Recognition of a Helical Face on a PIN Domain by a Small Helical Protein

The target is a PIN domain protein from Levilactobacillus, and the binder is a chain of 68 residues that lays two helices across it. The surface they cover is built mostly from target helices. At its center lies a greasy patch formed by Trp88, Phe91 and Met95, with Pro85 at one edge and Val107, Ile109 and Ala110 at another. Polar groups surround it: Asn83, Lys86, the acidic Asp106, and the stretch Ser113, Gln114 and Thr115. Every structure and every outcome given here was computed by a model; none was measured in a laboratory.

Target sequence: MTSNNDNKNFIIDSNSFIAPFRNYYHMDNFPGYWSWLHEQLTSPKKQLLLPKIVYDELASSQDSLATWIKRDADQYIFKDYQNEPKMWQHFGEVMTYIQNCGFYKDVSIANWSQTGKADPQLIAIAMTYNCDIVTLEQSAGNLSTRNPMKHEPKIPDVATALGVRCVDLNTIEQKFKLVI

Starting binder sequence: MSEYEKEREELYDQFEEFLADFFRQADELAKKGDSEEHRREIREFLRAFVRGFPVFEARFEELERQEQ

Backbone model:
């Protein structure tokens, strides 16, 4: 038994809500899934954290997912990182990696720095609070300094380079014992 | 309000302004096209954050020492 599994916290990206909502667990058909997820978000254990930047994206929609995420939001929006200088130090490290690693176009620096772009902040938060990132985003694969910079940065590639683990939604479903 | 509490509030206000300026500039840069001149602007943009942040980091560290 490794000591890092039972106490690990998770932060979750927007598509980890959106993809299940649209494709897997329609709310009319799977209310148990959404009740379970709401319980994890509102849990006093605070093991699954919803960063404010992700909340803002989800809440801005005009659908039932937006209605759902707003319920009890005061209890689970994680925003302390916004005033934590170490988080912003790590944010600078994320952006500096993107600039210097040789895989990405310079325009990616501006795109990832935009207001409302969660990706670099998720990585910086994970570095600061020692969290795993829950994401469905796929690695670009075959990144090389030998090829022209053609790819956009992907969370799993950048996070892994900076020592941050990414897990998928199935991981948290198993860890928090989802039973359908 | 104590001198420490004033310094703390001012430091966080200035830091928030620094971050707001950074994001505002990023939003403007993201609207521009992909050209050689634009790529140089982007590199200089990130350099401004990297150079500006250690000033705040040092001030946050000094404030923590005063708290003790």
């Amino acid at each position: 038994m490794t000591s890092n599994n039972d106490n690990k916290n998770f932060i979750i990206d927007s598509n980890s809500f959106i993809a299940p909502f649209r494709n897997y667990y329609h709310m009319d058909n799977f209310p148990g899934y959404w009740s379970w997820l709401h319980e994890q978000l509102t849990s006093p254990k605070k093991q699954l954290l919803l960063p404010k930047i992700v909340y803002d994206e989800l809440a801005s929609s005009q659908d039932s997912l937006a209605t759902w995420i707003k319920r009890d939001a005061d209890q689970y929006i994680f925003k302390d990182y916004q005033n934590e200088p170490k988080m912003w130090q790590h944010f600078g490290e994320v952006m500096t990696y993107i600039q210097n690693c040789g895989f990405y176009k310079d325009v990616s620096i501006a795109n990832w720095s935009q207001t409302g772009k969660a990706d670099p902040q998720l990585i910086a938060i994970a570095m600061t609070y020692n969290c795993d990132i829950v994401t469905l985003e796929q690695s670009a694969g075959n990144l090389s300094t030998r090829n022209p910079m053609k790819h956009e940065p992907k969370i799993p590639d950048v996070a892994t380079a900076l020592g941050v683990r990414c897990v998928d939604l199935n991981t948290i479903e198993q860890k928090f014992k989802l039973v359908i | 309000m104590s001198e420490y509490e004033k310094e703390r509030e001012e430091l966080y206000d200035q830091f928030e302004e620094f971050l707001a300026d950074f994001f505002r500039q990023a939003d403007e840069l993201a609207k521009k096209g992909d050209s050689e001149e634009h790529r140089r602007e982007i590199r200089e943009f990130l350099r401004a954050f990297v150079r500006g942040f250690p000033v705040f980091e040092a001030r946050f560290e000094e404030l923590e020492r005063q708290e003790q």

In the starting design, helix 1 of the binder set Phe15 and Leu19 on target Trp88, while Asp27 hydrogen-bonded to Thr115. Helix 2 placed Ile42 and Leu46 over the greasy patch and its edge, and Arg43 formed a salt bridge with Asp106. This design was the first running best.

Trial 1. The replacements were Phe15→Leu and Ala30→Glu, both on helix 1. The pair was predicted to bind much worse, and the running best stayed. Phe15 had packed on target Trp88 and Ala30 on Gln114; the model gave the variant no pose reliable enough to show what replaced those contacts. Glutamate is larger than alanine and charged, so it may have fitted poorly beside Gln114, but the loss of the Phe15 ring could equally have contributed.

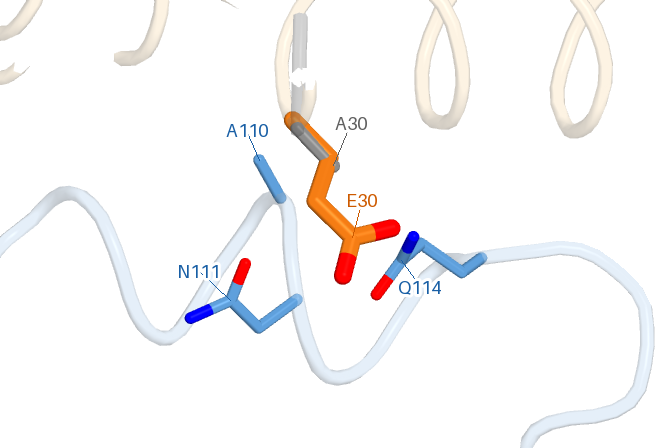
Ala30→Glu, with the variant laid onto the earlier design's pose, near target Ala110, Asn111 and Gln114; the old side chain is gray, the new one orange and the target's residues blue. The close-ups each come from a single predicted structure, whose polar contacts are dashed; the text goes by what most predictions agree on, which may be fewer bonds.

Trial 2. Val50→Asn and Phe60→Glu were made together on helix 2. They were predicted to be neutral overall, so the running best was kept. Val50 had only grazed target Thr96, whereas Asn50 hydrogen-bonded to it. Phe60 had packed on Pro85, and Glu60 held no lasting contact. The polar gain may have offset the greasy loss, though the pair cannot show this.

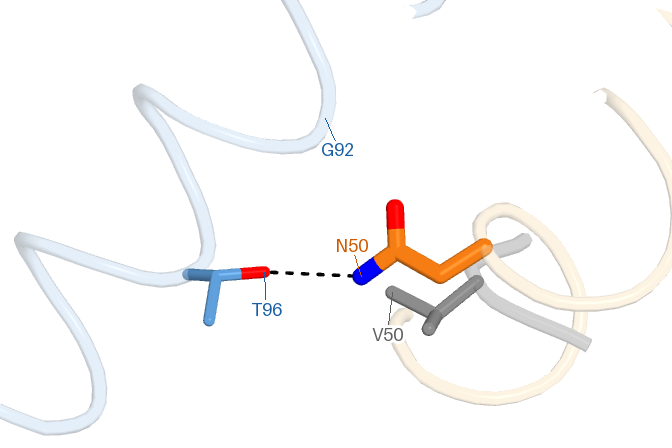
Val50→Asn beside target Gly92 and Thr96.

Trial 3. This trial combined Phe23→Gln on helix 1 with Arg39→His on helix 2. The combination was predicted to be strongly deleterious and was set aside. Phe23 had covered target Trp88, Phe91 and Ser113, and Arg39 had lain against Asp106. The variant's pose was too uncertain to read. Histidine is less dependably positive than arginine, so a weaker charge match with Asp106 is one possible cause; the share due to Gln23 is unknown.

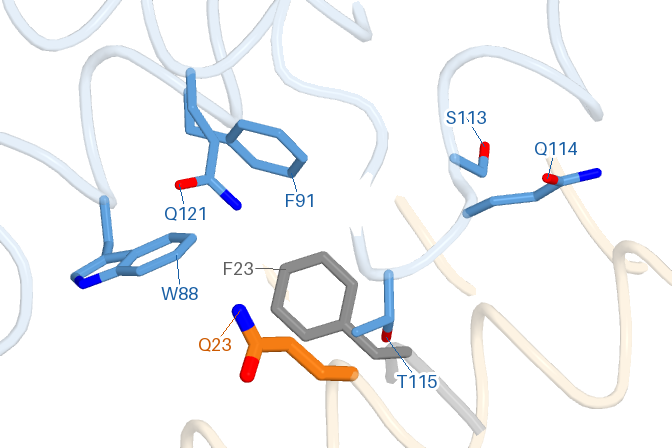
Phe23→Gln near target Trp88, Phe91, Ser113, Gln114, Thr115 and Gln121.

Trial 4. Phe60→Tyr, a single replacement on helix 2, added one hydroxyl group to the ring. It was predicted to impair binding severely, and the running best was unchanged. Tyr60 still packed on target Pro85, as Phe60 had. Elsewhere, the binder's Phe23 lost its contact with Ser113. These contacts do not account for so large a drop.

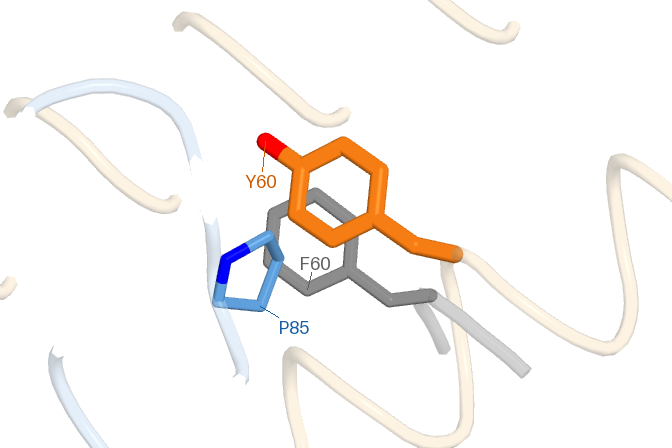
Phe60→Tyr beside target Pro85.

Trial 5. Ala30→Leu put a larger greasy side chain on helix 1, facing target Gln114. It was predicted to destabilize the complex badly and was not carried forward. No dependable pose emerged, so the new contacts are unknown. Leucine carries no charge, which leaves its bulk as the likelier problem; the space near Gln114 may suit only a small residue.

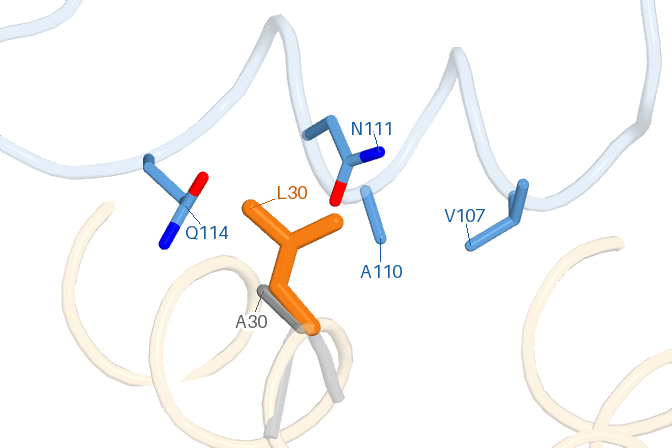
Ala30→Leu, with the variant laid onto the earlier design's pose, near target Val107, Ala110, Asn111 and Gln114.

Trial 6. Glu61→Arg reversed a charge near the end of helix 2. It was predicted to improve binding, and the variant became the running best. Neither Glu61 nor Arg61 held a lasting contact with the target. The differences lay elsewhere in the binder: the Tyr12 side chain gained a hydrogen bond to the backbone of Asn83, Phe15 reached Pro85 and Asp34 reached Val107, while Phe45 left Ser113. How a change at position 61 brought these about is not evident from the contacts.

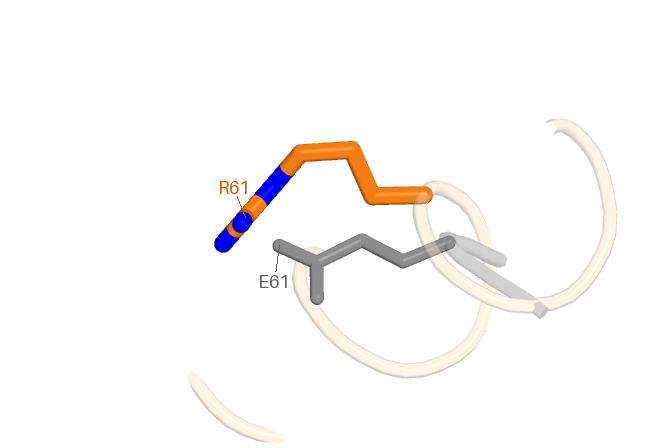
Glu61→Arg, with no target residue close enough to be drawn.

Trial 7. Glu16→Phe introduced an aromatic ring on helix 1 at a position that had held no lasting target contact. It was predicted to be harmless but no improvement, and the running best stood. Phe16 packed on target Pro85 and Trp88, and the whole binder shifted. In the new pose Tyr12 lost both its hydrogen bond and its packing at Asn83. The new aromatic contacts were probably paid for by those losses.

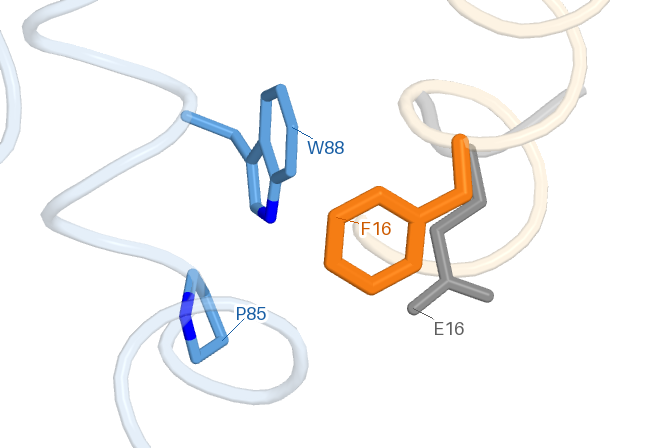
Glu16→Phe, with the old binder laid onto the new pose, near target Pro85 and Trp88.

Trial 8. Phe53→Met exchanged a ring for a flexible greasy chain on helix 2. The change was predicted to leave binding about the same, so it was not adopted. Phe53 had packed on target Trp88, Phe91 and Gly92; Met53 kept Trp88 and added Pro85. The binder's Phe49 took up contact with Phe91 and Gly92, although Tyr12 lost its hydrogen bond to Asn83. Methionine is also hydrophobic, which may be why it was tolerated.

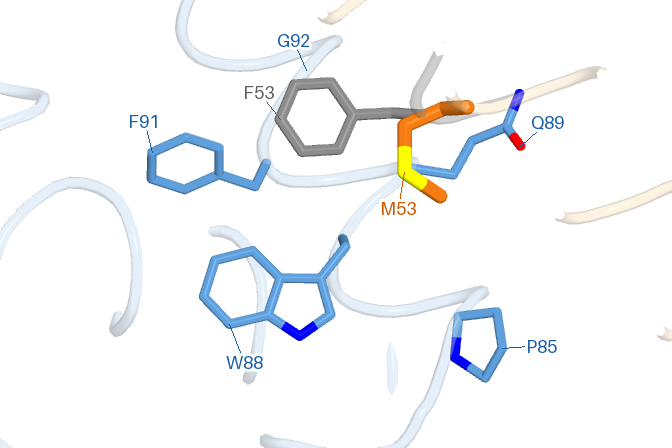
Phe53→Met near target Pro85, Trp88, Gln89, Phe91 and Gly92.

Trial 9. Phe23→His on helix 1 was joined with Phe60→Tyr on helix 2. Together they were predicted to be beneficial, and this variant became the running best. Phe23 had packed on target Trp88, Phe91, Ser113, Gln114 and Thr115. His23 gave up the two aromatic residues, kept Gln114 and Thr115, and its side chain hydrogen-bonded to the backbone of Ser113. Tyr60 stayed on Pro85, and the binder's Phe56 now packed on Pro85 and Trp88. A polar ring may suit the polar stretch around Ser113, but the gain belongs to the pair. Tyr60 alone had fared much worse in the original design, before Arg61 was present.

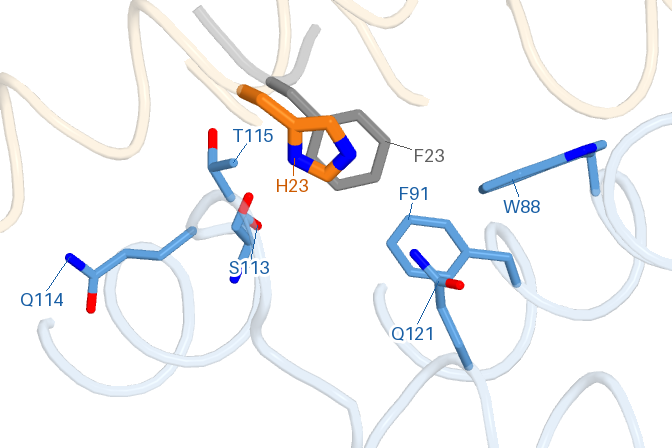
Phe23→His near target Trp88, Phe91, Ser113, Gln114, Thr115 and Gln121.

Trial 10. Ile42→His replaced a greasy side chain on helix 2 with a polar ring. It was predicted to be severely harmful, and the running best was retained. Ile42 had packed on target Asp106, Val107, Ile109 and Ala110. No trustworthy pose was obtained for His42. Histidine is a poorer partner than isoleucine for a largely hydrophobic pocket, which probably explains the result.

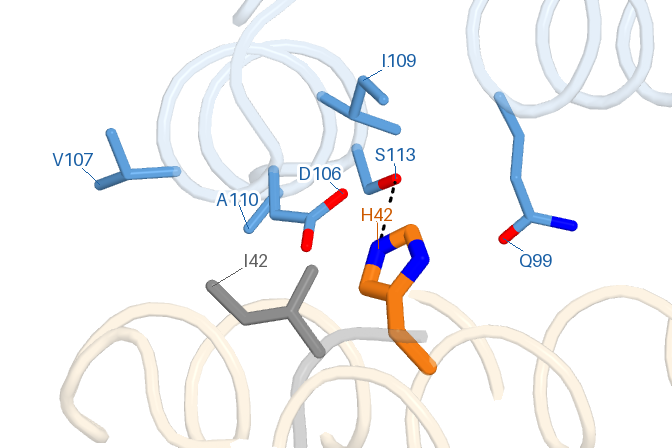
Ile42→His near target Gln99, Asp106, Val107, Ile109, Ala110 and Ser113.

Trial 11. Leu46→Met exchanged one greasy side chain for another on helix 2. It was predicted to be neutral, and the running best was left as it was. Both residues packed on target Met95, Gln99 and Ile109. The similar size and hydrophobic character of the two side chains fit this outcome.

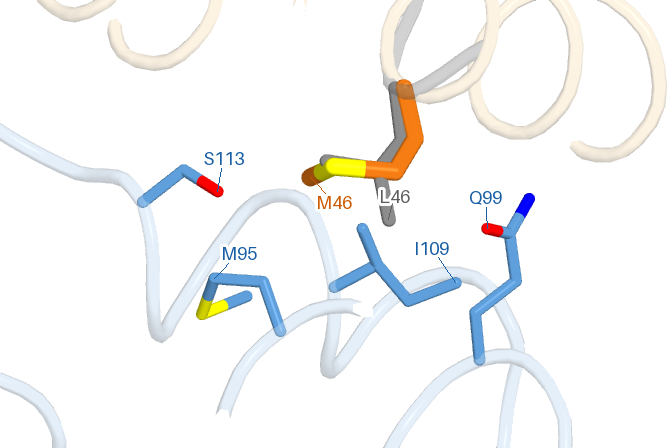
Leu46→Met near target Met95, Gln99, Ile109 and Ser113.

Trial 12. Glu16→Phe on helix 1 was combined with Ile42→His on helix 2. The double variant was predicted to bind much worse and was discarded. Its pose was unreliable, so no new contacts can be described. Phe16 alone had been neutral on an earlier running best, while His42 alone had been severely harmful on this one. The loss of greasy packing at position 42 is therefore the likelier cause.

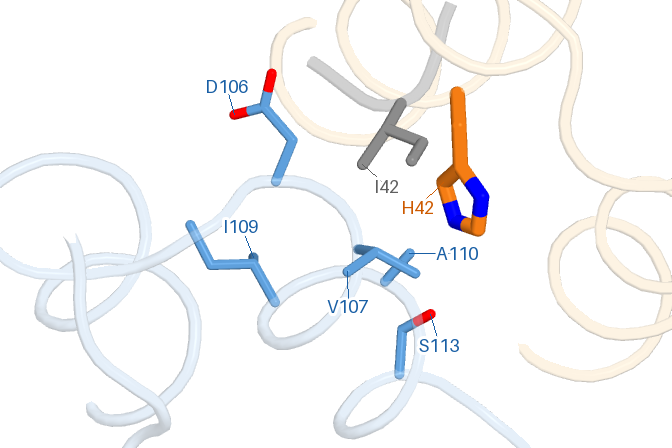
Ile42→His near target Asp106, Val107, Ile109, Ala110 and Ser113.

Trial 13. Phe15→Leu on helix 1 came with Glu57→Gln on helix 2. The pair was predicted to impair binding, and the running best remained. Phe15 had packed on target Trp88, but Leu15 only grazed Trp88 and Gln89. Glu57 had lain against Pro85 and Lys86; Gln57 made faint contact with Gln89 and Glu93 instead. The binder shifted, and the hydrogen bonds from Tyr12 to Asn83 and from His23 to Ser113 were lost. Leucine's lack of an aromatic ring and glutamine's lack of a charge to match Lys86 may both have mattered.

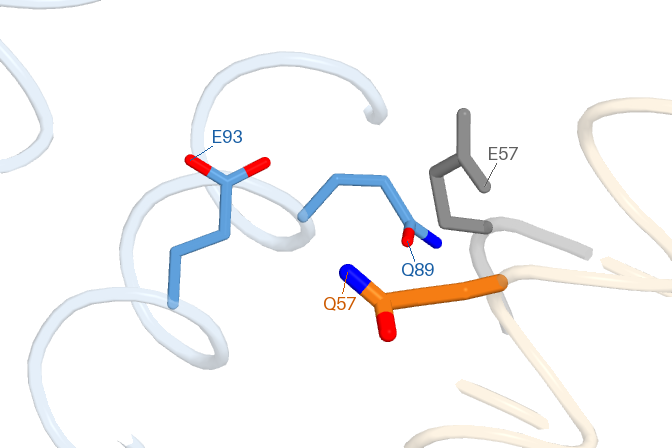
Glu57→Gln, with the old binder laid onto the new pose, near target Gln89 and Glu93.

Trial 14. Leu19→Ile moved a branch point within a greasy side chain on helix 1. It was predicted to be deleterious, and the running best was kept. Ile19 still packed on target Trp88, as Leu19 had. Phe49 gained contacts with Trp88, Phe91 and Gly92, but Tyr12 lost its hold on Asn83 and Phe53 left Phe91. The difference in side-chain shape may have disturbed the fit, since hydrophobicity barely changed.

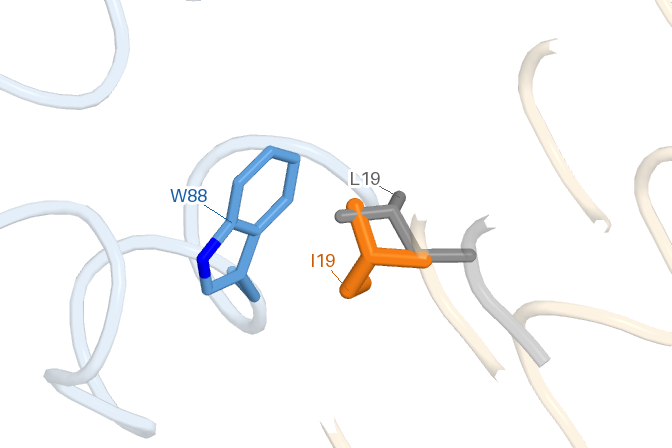
Leu19→Ile beside target Trp88.

Trial 15. Tyr12→Asp put a short, negatively charged side chain near the start of helix 1. It was predicted to destabilize the complex strongly, and the running best was not replaced. Tyr12 had packed on target Asn83 and hydrogen-bonded to its backbone; Asp12 held no lasting contact. His23 also lost its hydrogen bond to Ser113, and Phe56 left Pro85 and Trp88. Aspartate has neither the reach nor the ring of tyrosine, which probably left this edge uncovered.

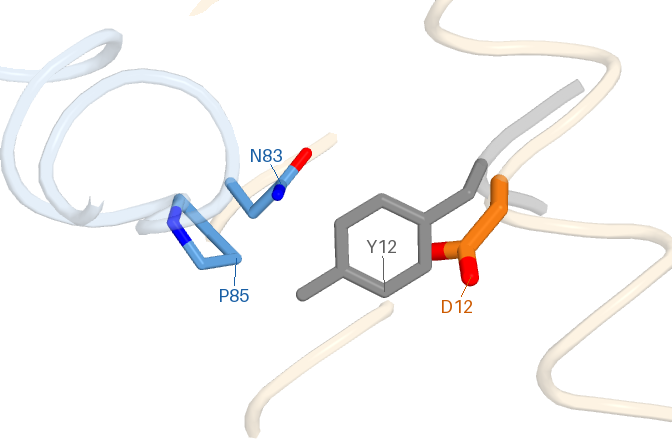
Tyr12→Asp near target Asn83 and Pro85.

The overall best was the variant from trial 9, which carried Glu61→Arg, Phe23→His and Phe60→Tyr. It was predicted to bind far better than the starting design, with a confidently modelled interface.

Final binder sequence: MSEYEKEREELYDQFEEFLADFHRQADELAKKGDSEEHRREIREFLRAFVRGFPVFEARYRELERQEQ

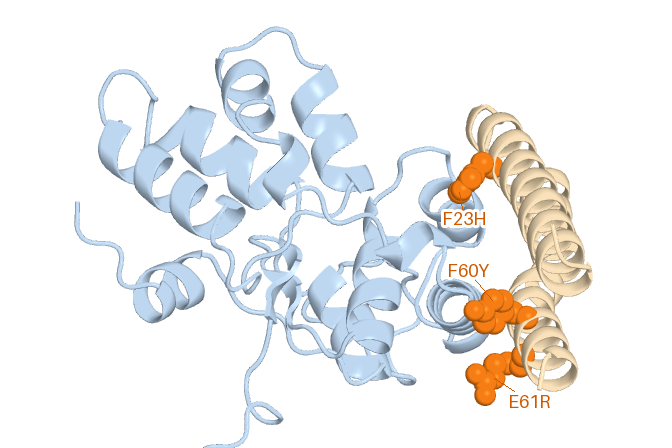
The whole final complex, with the target pale blue, the binder pale orange, and the side chains that differ from the start shown as orange spheres.

What this target wants from a binder, as far as the predictions go, is a greasy core with a polar rim. On helix 2, they favor a hydrophobic residue at position 42, against Val107, Ile109 and Ala110, and warn against histidine there. Position 46 accepted leucine or methionine, and position 53 phenylalanine or methionine. On helix 1, leucine was preferred to isoleucine at position 19, over Trp88. Phenylalanine looks the better choice at position 15, though leucine was tried there only alongside other changes.

Small size appears to matter at position 30, beside Gln114: leucine failed alone and glutamate failed in a pair. Tyrosine was strongly preferred to aspartate at position 12, yet its contact with Asn83 was lost in trial 7 without a predicted penalty, so that contact alone does not decide the outcome. Near Ser113, histidine at position 23 is promising, but it was tested only with Tyr60, whose own effect seemed to depend on its surroundings. Arginine at position 61 was predicted to help without touching the target.

Near Asp106, positive side chains at positions 39 and 43 make chemical sense; position 39 was changed only in a pair, and position 43 never. Glutamate at position 57 suits Lys86 on charge grounds, with the same reservation about paired changes. The predictions advise most clearly against a polar ring at position 42, added bulk at position 30 and a short acidic residue at position 12.